Reading a minibinder interface on ribonucleotide reductase

A glutamate stood out at this site, on a loop between a phenylalanine and a proline, where it offered a partner both a charged side chain and a stretch of backbone. It belonged to our target, the beta subunit of ribonucleoside-diphosphate reductase, and the helices beside it carried a mixture of basic, polar and small nonpolar residues.

The target sequence: MMESSTILQRRALFNEAGDIELHKRRMVGGNTTNLNDFNNMKYPWVSKWYRQAMNNFWIPEEINMSSDVQDYRNLSAIEKTAYDKILSFLIFLDSIQTANLPNIGQYITANEINLCLTIQAFQEAVHSQSYSYMLDTICSPEERNDILYQWKDDEHLLARNKFIGNLYNEFQDDKSVLALLKVAIANYVLEGIYFYSGFMFFYNLGRNNKMPGSVQEIRYINRDENTHLWLFRSIIQELQKEEPQVFTARNVRLFRDMIREGCEQEIKWGDYVIGDQIPGLNRHMVADYIRYLGNLRCENLGFEPLYEGHRVEPESMSWVSQYSNANLIKTDFFEAKSTAYAKSSAMVDDL

The starting minibinder, 88 residues long: RRRRRARRGGAVYFEDDDGDAYYLVYLDGKLYYFNGDDDYVYDLGDVDDQLEAIEDMKEKLREHMDEDDEDYKDYMSYLKWLERKLRR

The structures and binding outcomes here all came from prediction, and no experiment backed them. Each candidate was compared with the parent sequence, meaning the best design up to that point.

That glutamate was the target's Glu304. The binder met it with a loop containing Arg7 and Gly9, and with Tyr78 and Trp81 of its second helix. Its strands lay against the target from Gln237 to Gln245, while its Asp71 and Asp74 faced the target's Arg253.

With A6F+Y13R installed, the first candidate was predicted to be a far inferior binder, and it could not be placed reliably on the target. The binder's Ala6, in the loop, had made no lasting contact, but Tyr13, on the first strand, had rested against the target's Pro244 and Gln245. A flexible, charged arginine was probably a poor substitute for a ring against proline.

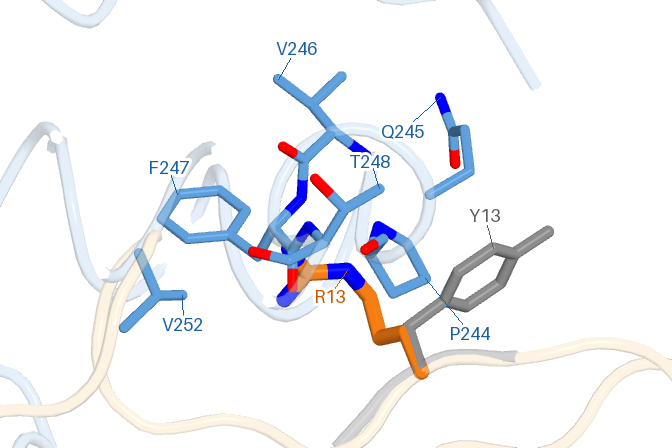
Y13R overlaid on the parent pose near target Pro244 and Gln245, with the old side chain gray, the new one orange and target residues blue. Dashes in these pictures mark polar contacts in a single prediction; only those that persist from model to model count as bonds in the text.

Relative to the parent sequence, A11F+D71S+D74N seemed in prediction to strongly disfavor complex formation, leaving no credible arrangement. Both binder aspartates had formed salt bridges with the target's Arg253, which neutral serine and asparagine could not do. The loop residue Ala11 had only grazed the target's Gln240, Phe247 and Gly302, and phenylalanine may have been too large there.

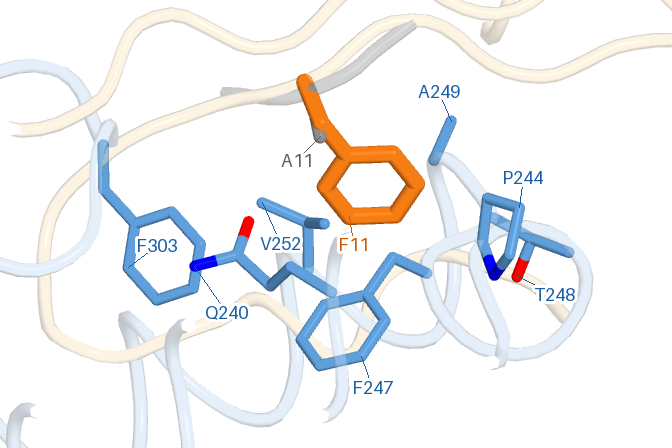
A11F overlaid on the parent pose near target Gln240, Phe247 and Val252.

Edited by Y23I+Y78H+W81H, the binder was expected to bind much less strongly, and its position became uncertain. On the second strand, its Tyr23 had leaned on the target's Pro244. Its Tyr78 had hydrogen-bonded to the backbone of Gly302 and lain against Glu304, and its Trp81 had covered Glu304 and Pro305. The smaller replacements plausibly gave up too much aromatic surface.

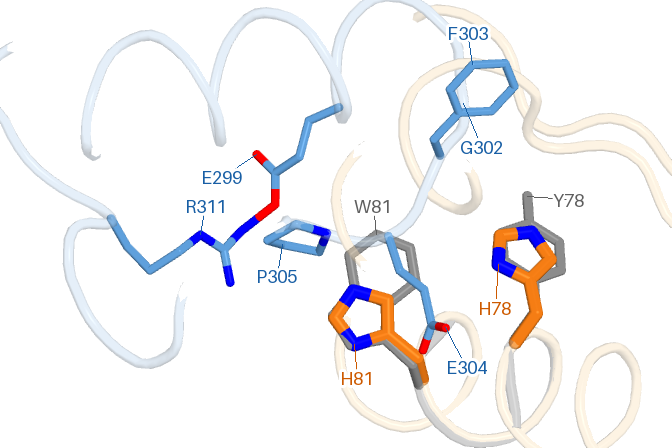
Y78H and W81H overlaid on the parent pose near target Gly302, Glu304 and Pro305.

The next change was G10Y+D39G+Y75S, and the modelled hold on the target was much looser, with no dependable pose. The binder's Gly10 had skimmed the target's Val252, Gly302 and Phe303, perhaps leaving no room for a ring. Serine probably could not reach the target's Ala249, where Tyr75 had supplied packing and a hydrogen bond to the backbone. Asp39, on the fourth strand, had held no steady contact.

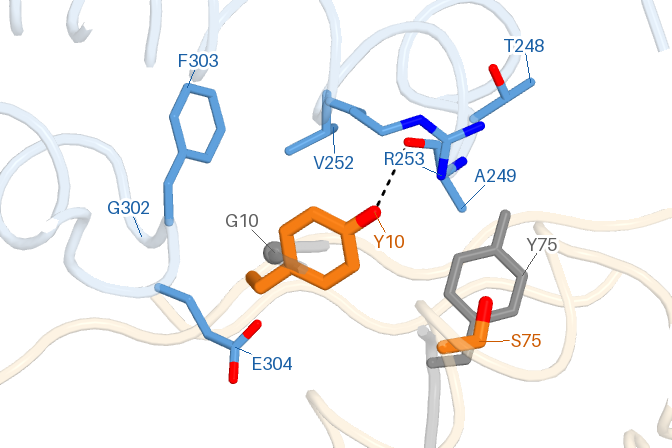
G10Y and Y75S with target Ala249, Val252, Gly302 and Phe303.

When binding was assessed for G10A+D71Y, the candidate was predicted to bind far less strongly than the parent sequence, and no convincing complex emerged. Even a methyl group might have crowded binder position 10 or restricted the loop's backbone. However, tyrosine at 71 also removed a charge that had paired with the target's Arg253, so the two effects could not be separated.

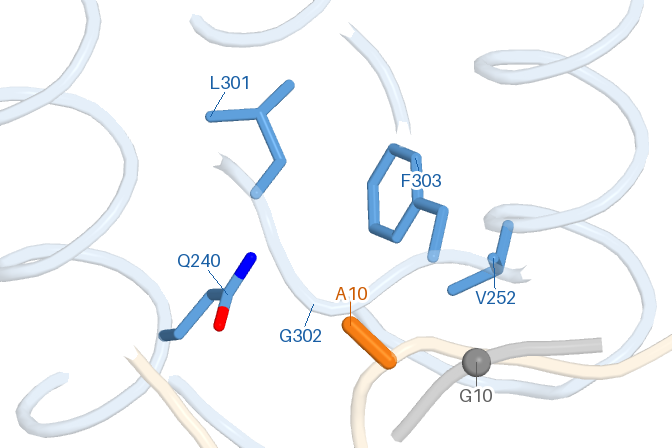
G10A with target Val252, Gly302 and Phe303.

Carrying R8N+L27D+S77A, the binder came out far inferior in prediction and found no settled placement. Its Arg8 had lain against the target's Arg253 despite their like charges, and Ser77 had only brushed Glu304. Its Leu27, on the second strand, had nestled against the target's Gln237 and Leu301, where a short, charged aspartate was likely to fit poorly.

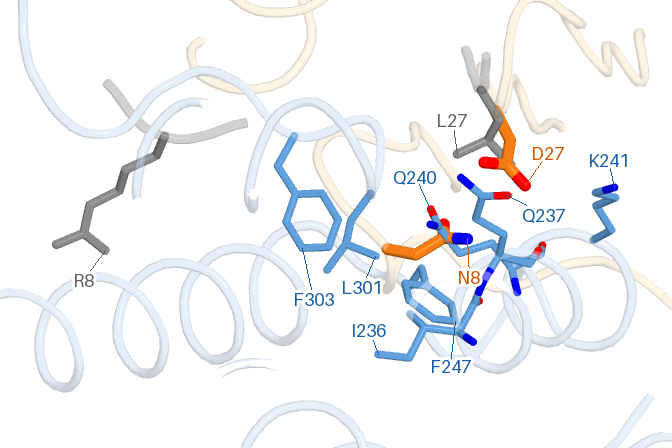
R8N and L27D overlaid on the parent pose, with target Gln237, Gln240 and Leu301.

R7M+L27R seemed to heavily disfavor the computed complex, again leaving the pose unresolved. The binder's Arg7 had rested on the target's Glu304 and hydrogen-bonded through its backbone to Arg256, a bond methionine could in principle have kept. With both charges now tried at position 27, a nonpolar side chain looked preferable beside the target's Leu301, although neither had been tested alone.

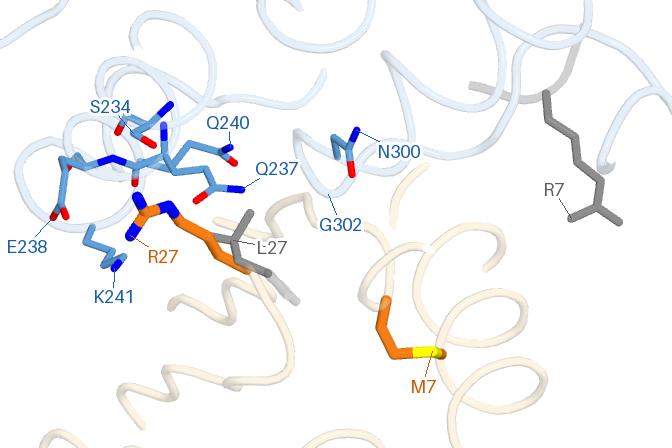
R7M and L27R overlaid on the parent pose, with target Gln237, Gln240 and Lys241.

If edited by Y13T+Y23E, the binder was predicted to bind far more weakly, with no trustworthy pose. Both replacements removed rings that had lain against the target's Pro244. Proline packs well on aromatic faces, and a short threonine and a charged glutamate presumably could not provide that surface.

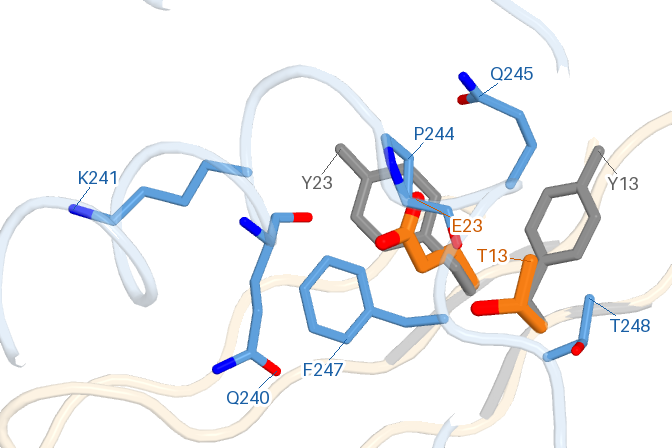
Y13T and Y23E overlaid on the parent pose near target Gln240, Pro244 and Gln245.

Then came F34I+E83Q, and the predicted hold was tighter. On the binder's third strand, Ile34 just reached the target's Pro244, where phenylalanine had made no steady contact, while helix position 83 made none before or after. The binder's Tyr23 and Leu27 gained packing against the target's Gln240, and its Lys85 no longer sat near the like charge of Arg311. The benefit may therefore have been indirect. This candidate became the parent sequence.

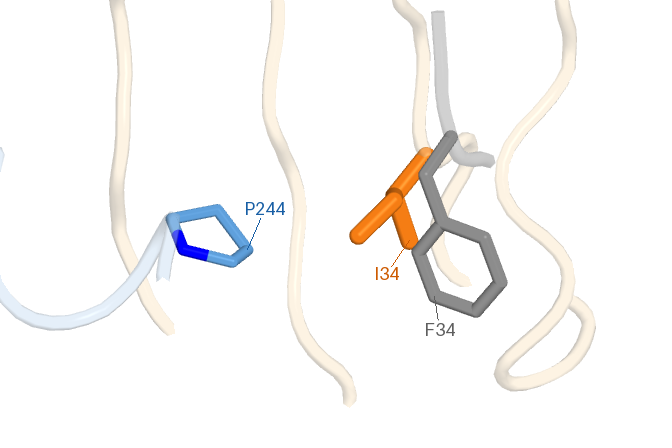
F34I with target Pro244.

For R8Y+A21V, the assessment predicted stronger binding than the parent sequence. The binder's Arg8, whose backbone had by now been hydrogen-bonding to the target's Arg256, gave way to a tyrosine lying against Ala249 and Val252. That nonpolar packing may have helped. On the second strand, Val21 lost alanine's faint contact with the target's Met1. The binder also lost a hydrogen bond from Ser77 to Glu304 and the packing of Trp81 on Glu299, and Lys85 returned toward Arg311. Both replacements were carried forward.

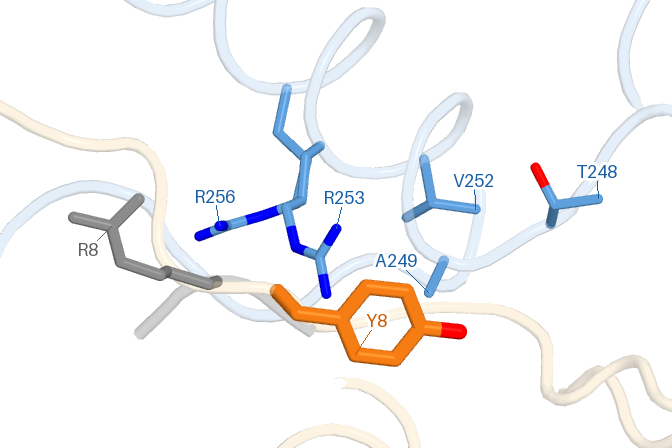
R8Y with target Ala249, Val252 and Arg256.

With G9M+Y23H+Y32W installed, the candidate was computed to be a much poorer binder, without a reliable position. The binder's Gly9 had made a backbone-to-backbone hydrogen bond with the target's Glu304, a close approach that a side chain could have disturbed. Histidine probably could not reproduce Tyr23's hydrogen bond to the Gln240 backbone, and tryptophan enlarged a third-strand ring that had already fitted against the target's Lys241.

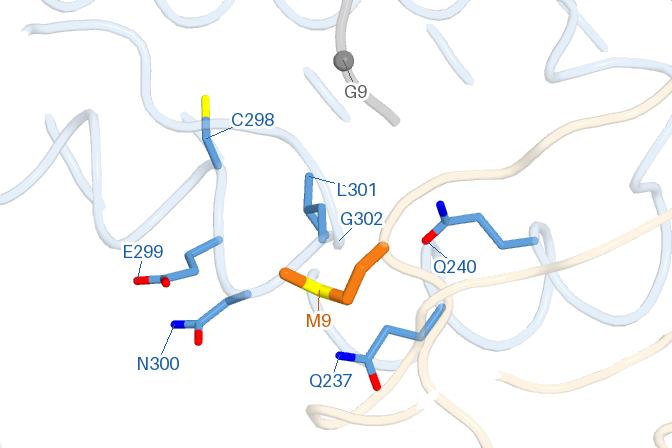
G9M overlaid on the parent pose near target Asn300, Leu301 and Gly302.

Against the parent sequence, Y8F+D28E+D71G was predicted to strongly disfavor complex formation, though here the contacts could still be read. The binder's Phe8 kept the packing on the target's Ala249 and Val252. In the loop after the second strand, Glu28 kept aspartate's salt bridge with Arg233 and hydrogen bond to Gln237. Gly71, however, lost the salt bridge with Arg253 and most of the contact with Ala249. That made it the likeliest cause, especially as glycine also tends to destabilize helices.

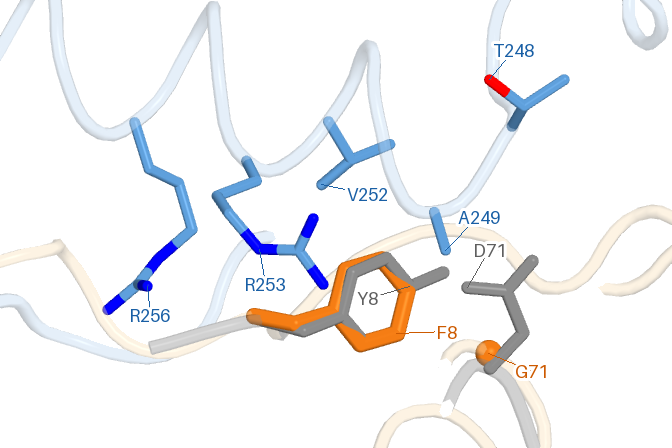
Y8F and D71G with target Ala249, Val252 and Arg253.

Edited by R4E+Y8R+Y13F, the binder was expected to bind more strongly. The restored Arg8 gave up tyrosine's packing and regained the backbone hydrogen bond to the target's Arg256, but now also lay along Glu304 and formed a salt bridge with Glu308. The binder's Phe13 kept Pro244 and Gln245 and added Thr248, suggesting that the ring mattered more than the hydroxyl. Loop position 4 stayed out of steady contact. Elsewhere, the binder's Tyr32 gained a hydrogen bond to the Lys241 backbone, Ser77 recovered its bond to Glu304, and Tyr78 shifted its packing from Glu304 to Gly302. All three replacements entered the parent sequence, with the credit undivided.

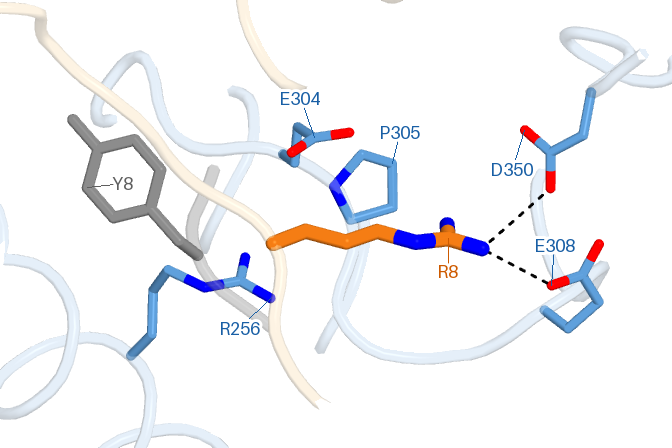
Y8R, with the old binder overlaid on the new pose, near target Arg256, Glu304 and Glu308.

With the change R5L+G9F+G10Y, the modelled hold was far looser and the placement doubtful. The binder's Arg5 had made no lasting contact, but Gly9 had hydrogen-bonded to the target's Glu304, with Gly10 close beside it. Two rings probably kept this loop from approaching the target's backbone.

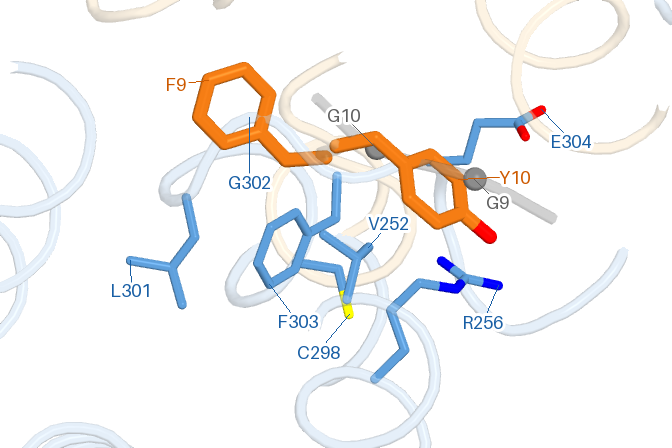
G9F and G10Y overlaid on the parent pose near target Val252, Phe303 and Glu304.

Assessed for binding, R7K+G10E+Y32H was predicted to be much weaker than the parent sequence, with no well-defined complex. Lysine preserved the positive charge that binder position 7 had held near the target's Arg253. Glutamate at 10 brought bulk and charge toward the target's Val252 and Glu304, and histidine at 32 probably lacked the reach to hydrogen-bond with the Lys241 backbone.

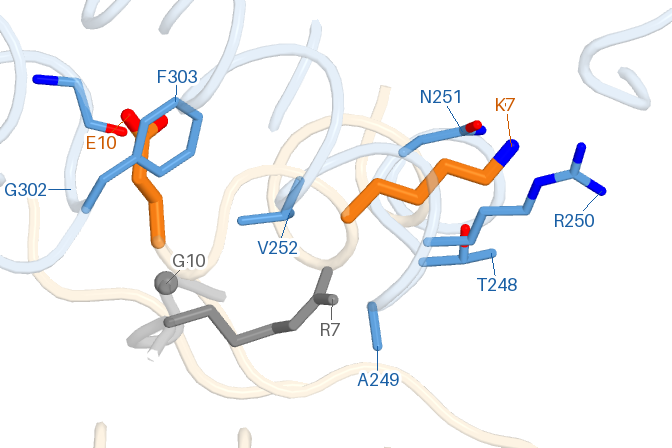
R7K and G10E overlaid on the parent pose near target Ala249, Val252 and Phe303.

The best design overall carried R4E+Y13F+A21V+F34I+E83Q, with position 8 back at arginine. Its predicted binding was far better than at the start, and its modelled interface was confident, with the binder's Lys85 now salt-bridged to the target's Glu299.

The final sequence: RRRERARRGGAVFFEDDDGDVYYLVYLDGKLYYINGDDDYVYDLGDVDDQLEAIEDMKEKLREHMDEDDEDYKDYMSYLKWLQRKLRR

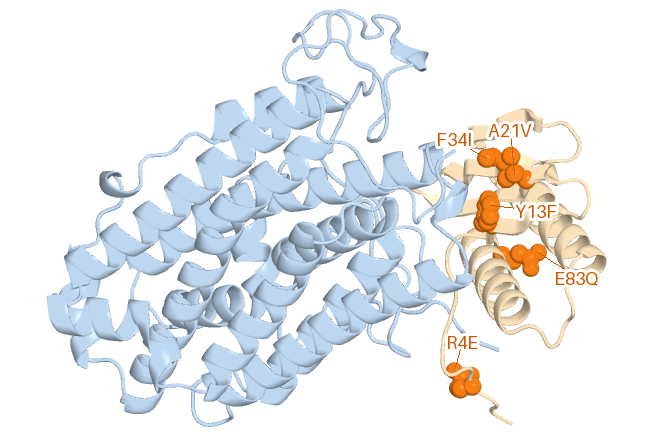
The final complex, with the target pale blue, the binder pale orange and side chains that differ from the start as orange spheres.

So what did this target want? Replacements always came in groups, so the lessons were inferences. Around the target's Glu304, the predictions favored a binder loop with glycines at 9 and 10, together with Ser77, Tyr78 and Trp81 on the helix. Position 8 accommodated tyrosine against Ala249 and Val252, or, in the best design, arginine reaching Glu308. They favored binder acids at 71 and 74 for Arg253 and at 28 for Arg233, six-membered aromatic rings at 13 and 23 for Pro244, tyrosines at 32 and 75 to hydrogen-bond with the target's backbone, and leucine at 27 beside Leu301. They disfavored candidates that added side chains to those glycines, put a charge at 27, removed the acid at 71 or shrank the interface rings.